# Mutations in a minibinder designed against UspA

The target was universal stress protein UspA from a Clostridiaceae bacterium.

Target sequence: MNTYRSVLVCVTQQKSCERLIKAGAGLKRKDGTLYVIHVTKENWNFVDNHKDGKALEYLYNQAKSHGADLTILNSDKIPETIAQFAQHYEIELIIAGEGPKGSDNLFIKRLSSLLEGTETEIQIIPS

Starting binder sequence: DNVIKKYRKELIEIAKLLKEGKKEEAKKKIRKLIKKMVKEFKDSEVIFLILRLFYGPITPDEFLKIIKQ

Here is the predicted structure of the unmutated complex.
Amino acid sequence: MNTYRSVLVCVTQQKSCERLIKAGAGLKRKDGTLYVIHVTKENWNFVDNHKDGKALEYLYNQAKSHGADLTILNSDKIPETIAQFAQHYEIELIIAGEGPKGSDNLFIKRLSSLLEGTETEIQIIPS
Amino acid sequence: DNVIKKYRKELIEIAKLLKEGKKEEAKKKIRKLIKKMVKEFKDSEVIFLILRLFYGPITPDEFLKIIKQ
Repeated sequence: MNTYRSVLVCVTQQKSCERLIKAGAGLKRKDGTLYVIHVTKENWNFVDNHKDGKALEYLYNQAKSHGADLTILNSDKIPETIAQFAQHYEIELIIAGEGPKGSDNLFIKRLSSLLEGTETEIQIIPS
Repeated sequence: DNVIKKYRKELIEIAKLLKEGKKEEAKKKIRKLIKKMVKEFKDSEVIFLILRLFYGPITPDEFLKIIKQ
């Protein structure tokens, strides 16, 4: 039985998003809402780099196939942007993947700090 | 907020350039517009509509029909 009314999936690499979105969908209540967010520092790669445009389209299709709302944002302050989104939509669970460097991830530490004292939980999905 | 209404004039220009075969000019306007859009807290449906227009399969006439509603 799913326990969360709102789940936010954080995707940093579009091609690996399916595993994370499935995890979020599986943890969400049947009547809950699934959100997918991708925050990038530079957005014009979607048009100038055909591969990046196709990767983004894949992310969109994966989110849509699970009934998720997809948000793409440009920001240099990625953890802050995600925390603001989570507070705005009253997210109960944030799902993020493991970083390339393994278990010590400054992004996750910063995000956890920003959400300290809130009811928002963070789960890291191993690669 | 309706992102289409906010950027309707720019969206129409992009479609017209593509109808005229001016793909590089359209690309420059698309780049500028997407850069603005990704800074907003809005659903990204319009961005994907633009990408489907630029790479296919949406034709300029189909795109114009959607944005001029």

All structures were computed, and every binding outcome was inferred from them rather than measured.

## Lysine 35 to isoleucine and glutamate 40 to aspartate

The starting binder, the first parent, could not be placed reliably on the target, so neither Lys35 in its second helix nor Glu40 in the following loop had assignable contacts. Mutating both lowered predicted affinity. The candidate's placement was also uncertain, leaving no structural explanation.

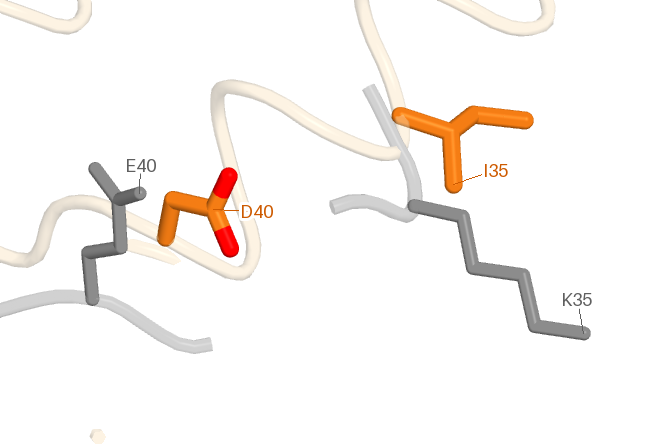
Lysine 35 to isoleucine and glutamate 40 to aspartate, with the parent overlaid on the candidate's pose; old side chains are gray, new ones orange, and target residues, when near enough to draw, blue. The close-ups each come from a single predicted structure, whose polar contacts are dashed; a bond that most other predictions lack is treated as absent in the text.

## Lysine 27 to asparagine and lysine 35 to tyrosine

Both lysines lay in helix 2, without known partners. Predicted affinity was lower after their replacement, and no dependable binding mode emerged.

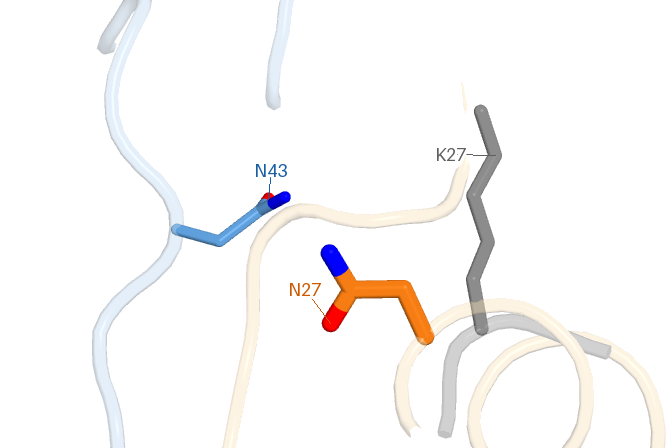
Lysine 27 to asparagine near target Asn43, with the parent overlaid on the candidate's pose.

## Lysine 35 to leucine

Here Lys35 alone was mutated, to a helix-favoring leucine. The candidate had lower predicted affinity, with no trustworthy contacts to show why.

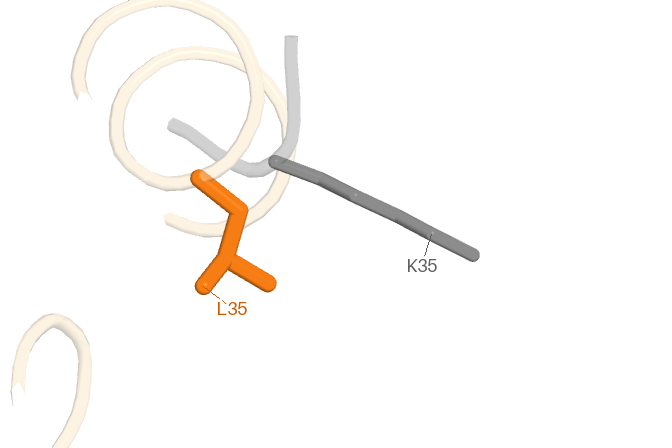
Lysine 35 to leucine, with the parent overlaid on the candidate's pose.

## Valine 38 to lysine

A charged side chain replaced Val38, which sat late in helix 2 with no defined contacts. Predicted affinity fell, and the binder's position remained unresolved.

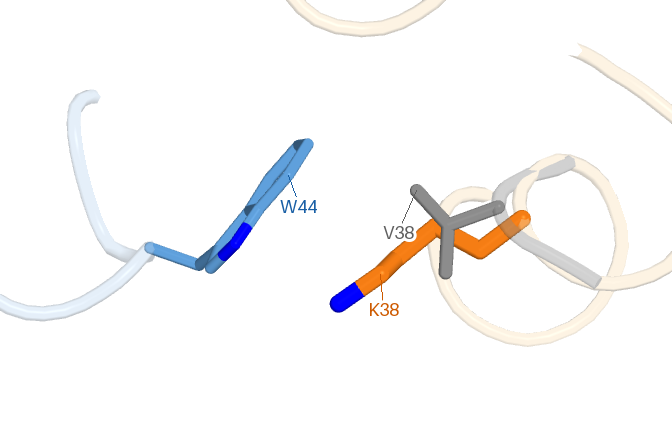
Valine 38 to lysine near target Trp44, with the parent overlaid on the candidate's pose.

## Serine 44 to alanine

This mutation removed the hydroxyl of Ser44, a loop residue before helix 3 with no established partner. Predicted affinity was far higher, and the candidate became the parent. The binder now docked convincingly, with Ala44 resting against target Leu70 and their backbones hydrogen-bonded. A small nonpolar side chain probably suited close approach to this target strand, where a hydroxyl could be costly to bury.

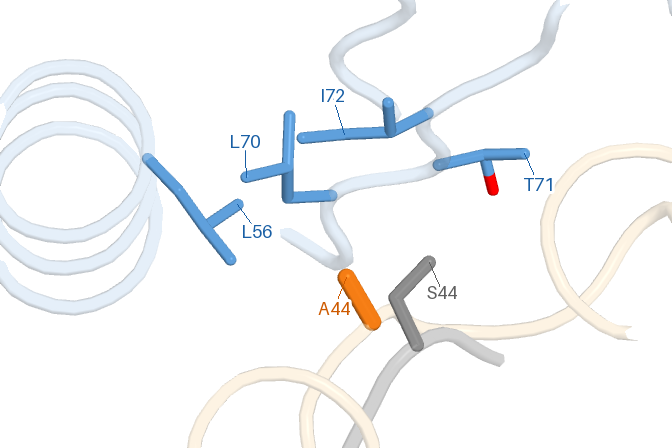
Serine 44 to alanine, with target Leu56, Leu70, Thr71 and Ile72.

## Lysine 39 to alanine

Lys39, at the end of helix 2, hydrogen-bonded to the backbone of target Asn74. Shortening it to alanine gave much lower predicted affinity. The complex was no longer modelled reliably, suggesting that the lysine helped fix the binder's position.

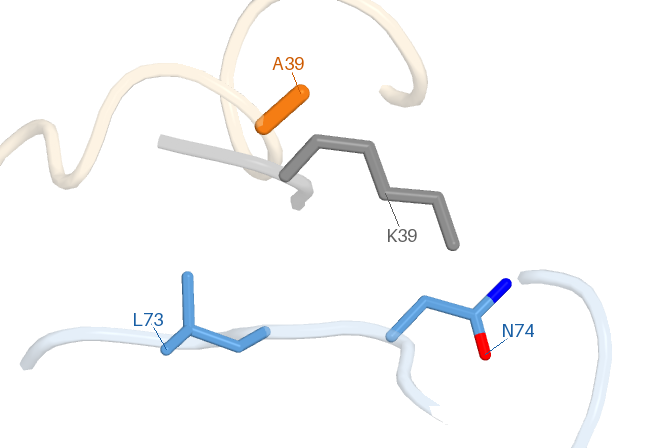
Lysine 39 to alanine, with target Leu73 and Asn74.

## Lysine 39 to valine

The same partner of target Asn74 was exchanged for a branched hydrophobic residue. Predicted affinity dropped sharply, and docking again became uncertain. Neither valine nor alanine offered lysine's reach or polar tip, which may explain both results.

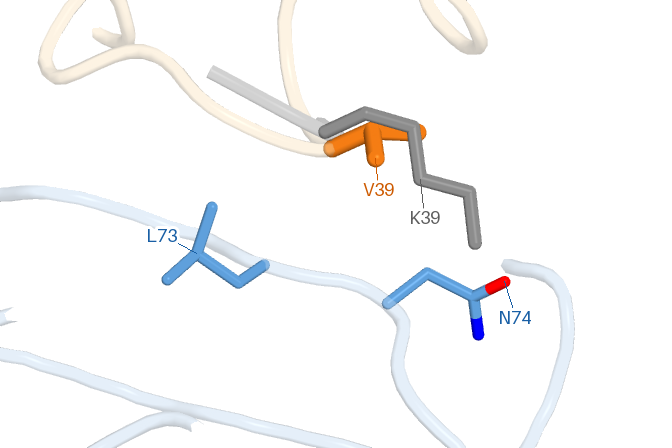
Lysine 39 to valine near target Leu73 and Asn74, with the candidate overlaid on the parent's pose.

## Phenylalanine 48 to isoleucine

Phe48, in helix 3, lay against target Glu57 and Tyr60. Isoleucine gave higher predicted affinity and was carried forward. It kept both contacts and reached target Leu56, while binder Arg52 gained a salt bridge to Glu57 and binder Ile47 lost contact with target Phe46. A medium-sized aliphatic side chain may have fitted this target helix better than an aromatic ring.

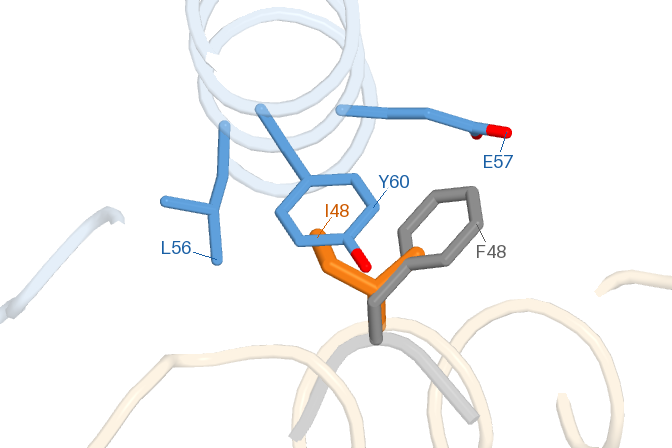
Phenylalanine 48 to isoleucine, with target Leu56, Glu57 and Tyr60.

## Leucine 51 to isoleucine and proline 57 to lysine

Leu51, in helix 3, touched target Phe46, whereas the binder's loop residue Pro57 had no consistent contact. Together the mutations raised predicted affinity, producing the next parent. Ile51 met target Phe46 and Gly53, and Lys57 formed a salt bridge with target Glu57. Binder Ala44 gained contact with target Ile72, while binder Tyr55 lost its packing and hydrogen bond to target Val47. Closer packing or charge pairing could have helped, but neither mutation was tested alone.

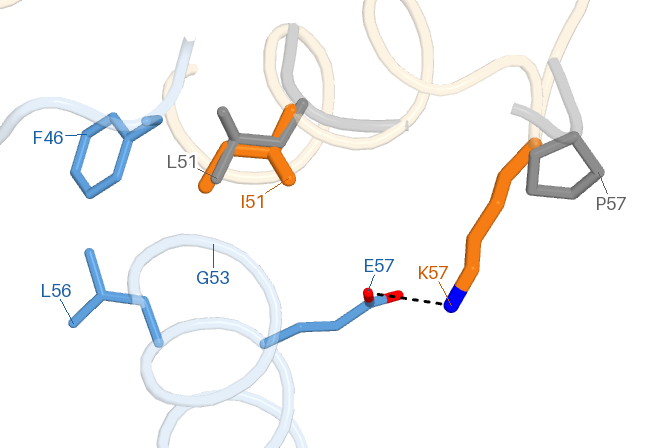
Leucine 51 to isoleucine and proline 57 to lysine, with target Phe46, Gly53, Leu56 and Glu57.

## Valine 38 to histidine

In this parent, Val38 nestled among target Trp44, Leu73 and Asn74, sharing a backbone hydrogen bond with the last. With histidine, predicted affinity was far lower. His38 only grazed Asn74, binder Lys39 lost its bond to that residue, and binder Phe41 left target Gln84 and His88. New contact between binder Ile34 and target Trp44 did not compensate. The larger polar ring probably fitted poorly and displaced its neighbors.

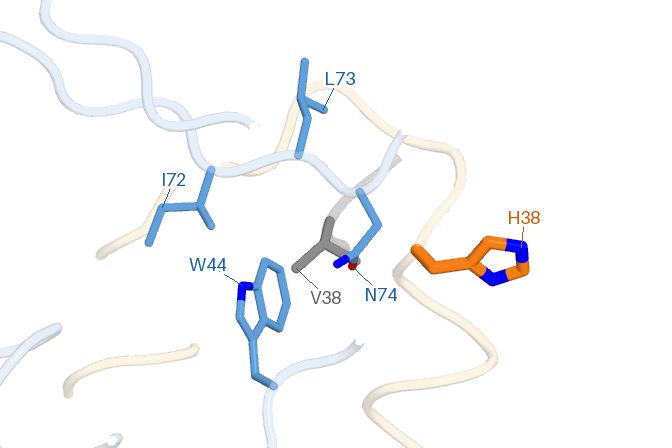
Valine 38 to histidine, with target Trp44, Ile72, Leu73 and Asn74.

## Isoleucine 48 to glycine

This mutation removed the side chain covering target Leu56, Glu57 and Tyr60. Predicted affinity fell steeply, and the candidate had no reliable placement. Lost hydrophobic packing and glycine's tendency to loosen helices were both plausible causes.

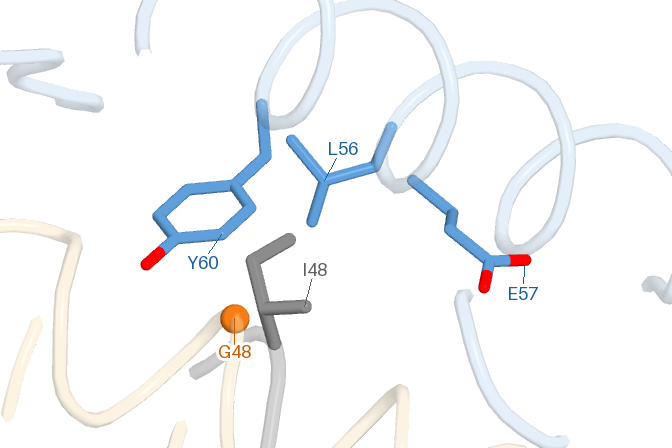
Isoleucine 48 to glycine, with target Leu56, Glu57 and Tyr60.

## Isoleucine 30 to alanine and phenylalanine 41 to glutamine

Ile30, in helix 2, touched target Val47. The binder's loop residue Phe41 lay against target Leu73, Gln84, Phe85 and His88, its backbone hydrogen-bonded to Tyr89. The candidate's predicted affinity was much lower. Ala30 scarcely reached Val47, and Gln41 made no lasting contact. Binder Arg31 and Ile34 lost their packing against target Val47 and Phe46, respectively, and binder Val38 lost its backbone bond to target Asn74. Reduced nonpolar surface was the likely cause, though the two mutations' shares could not be separated.

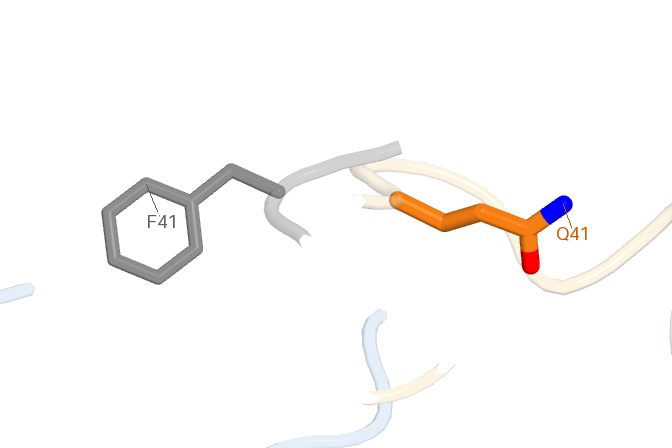
Phenylalanine 41 to glutamine, with the parent overlaid on the candidate's pose.

## Glutamate 45 to lysine

Glu45, in helix 3, only brushed target Tyr60. Reversing its charge left predicted affinity about the same, and the parent was kept. Lys45 touched Tyr60 just as lightly, suggesting a peripheral position where charge mattered little.

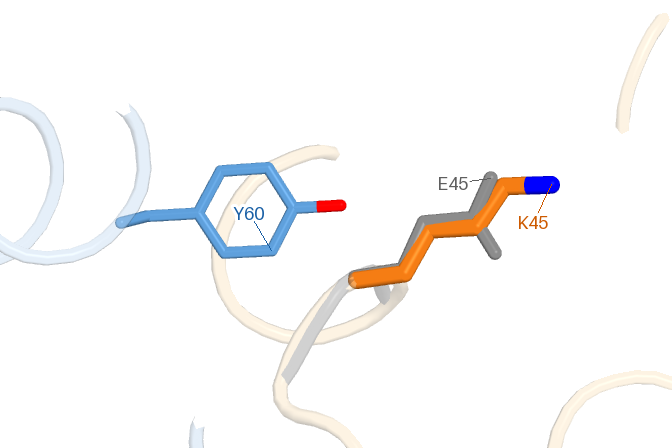
Glutamate 45 to lysine, with target Tyr60.

## Arginine 52 to lysine

Arg52, in helix 3, formed a salt bridge with target Glu57. Predicted affinity was essentially unchanged with lysine, which was not adopted. Lys52 made only marginal contact with Glu57, while binder Ile51 now leaned on that residue. The bridge was apparently either dispensable or offset by this packing.

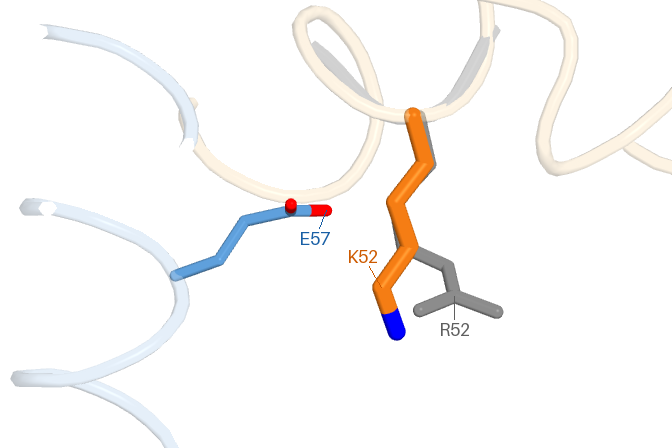
Arginine 52 to lysine, with target Glu57.

## Isoleucine 48 to leucine

Ile48, which contacted target Leu56, Glu57 and Tyr60, was exchanged for its isomer. Predicted affinity held roughly steady, and the parent stayed. Leu48 retained only Glu57 and Tyr60, while binder Glu45 and Ile47 gained packing against target Tyr60 and Ile72, respectively. The binder also lost Ala44's contact with target Ile72, Tyr55's hydrogen bond to target His50 and Lys57's salt bridge to target Glu57. Aliphatic character and size therefore seemed a better explanation than the Leu56 contact for isoleucine's advantage over phenylalanine.

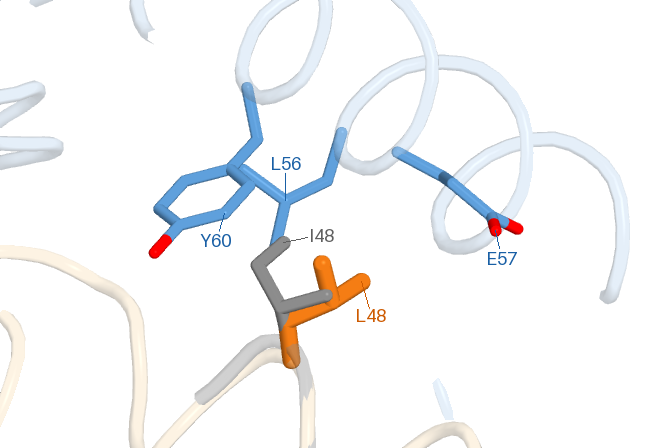
Isoleucine 48 to leucine, with target Leu56, Glu57 and Tyr60.

## Phenylalanine 41 to leucine

Leucine replaced the ring that spanned target Leu73, Gln84, Phe85 and His88. The result was far lower predicted affinity. Leu41 touched only Leu73, and its backbone no longer bonded to target Tyr89. Binder Asp43 lost its links to target Lys64 and Leu70, and binder Arg31 its packing against target Val47, although binder Lys39 and Tyr55 gained hydrogen bonds to target Asn74 and Val47, respectively. Hydrophobicity alone appeared insufficient at a site that probably needed a broad aromatic ring.

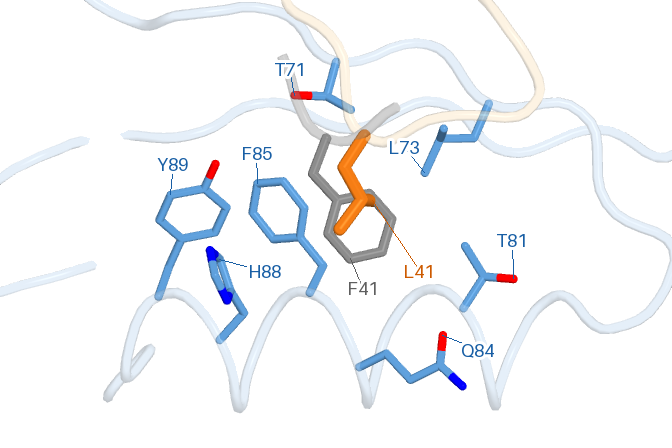
Phenylalanine 41 to leucine, with target Thr71, Leu73, Thr81, Gln84, Phe85, His88 and Tyr89.

## The final design and the target's preferences

The best design combined serine 44 to alanine, phenylalanine 48 to isoleucine, leucine 51 to isoleucine and proline 57 to lysine. It had a confidently modelled interface and far higher predicted affinity than the starting binder.

Final binder sequence: DNVIKKYRKELIEIAKLLKEGKKEEAKKKIRKLIKKMVKEFKDAEVIILIIRLFYGKITPDEFLKIIKQ

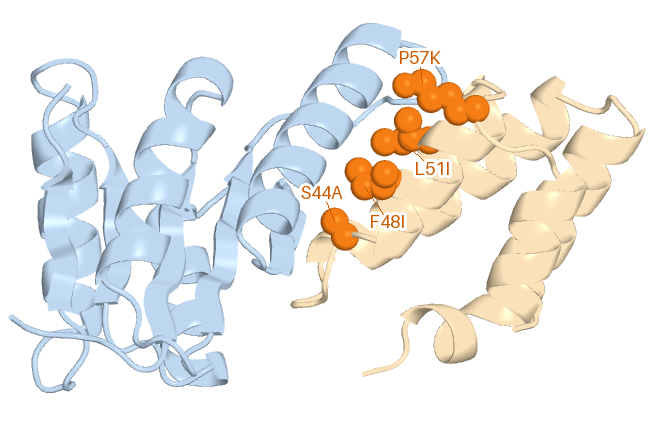
The final complex, with the target pale blue, the binder pale orange and the mutated side chains as orange spheres.

The predictions favored a binder fitted closely along the target strand from Leu70 to Asn74. This involved a compact nonpolar Val38, a long hydrogen-bonding Lys39 and a small Ala44, with an aromatic Phe41 reaching the target helix around Phe85.

Against target Glu57 and Tyr60, they favored isoleucine or leucine at binder position 48. Ile51 and Lys57 were supported only as a pair, and individual salt bridges to target Glu57 appeared expendable. Binder helices 2 and 3 also covered target Phe46 and Val47 with largely hydrophobic side chains, although their separate contributions were not isolated.

Lysine was tolerated at binder positions 45 and 52. The predictions argued against histidine or lysine at 38, short nonpolar residues at 39, loss of the ring at 41, serine at 44, and glycine or phenylalanine at 48.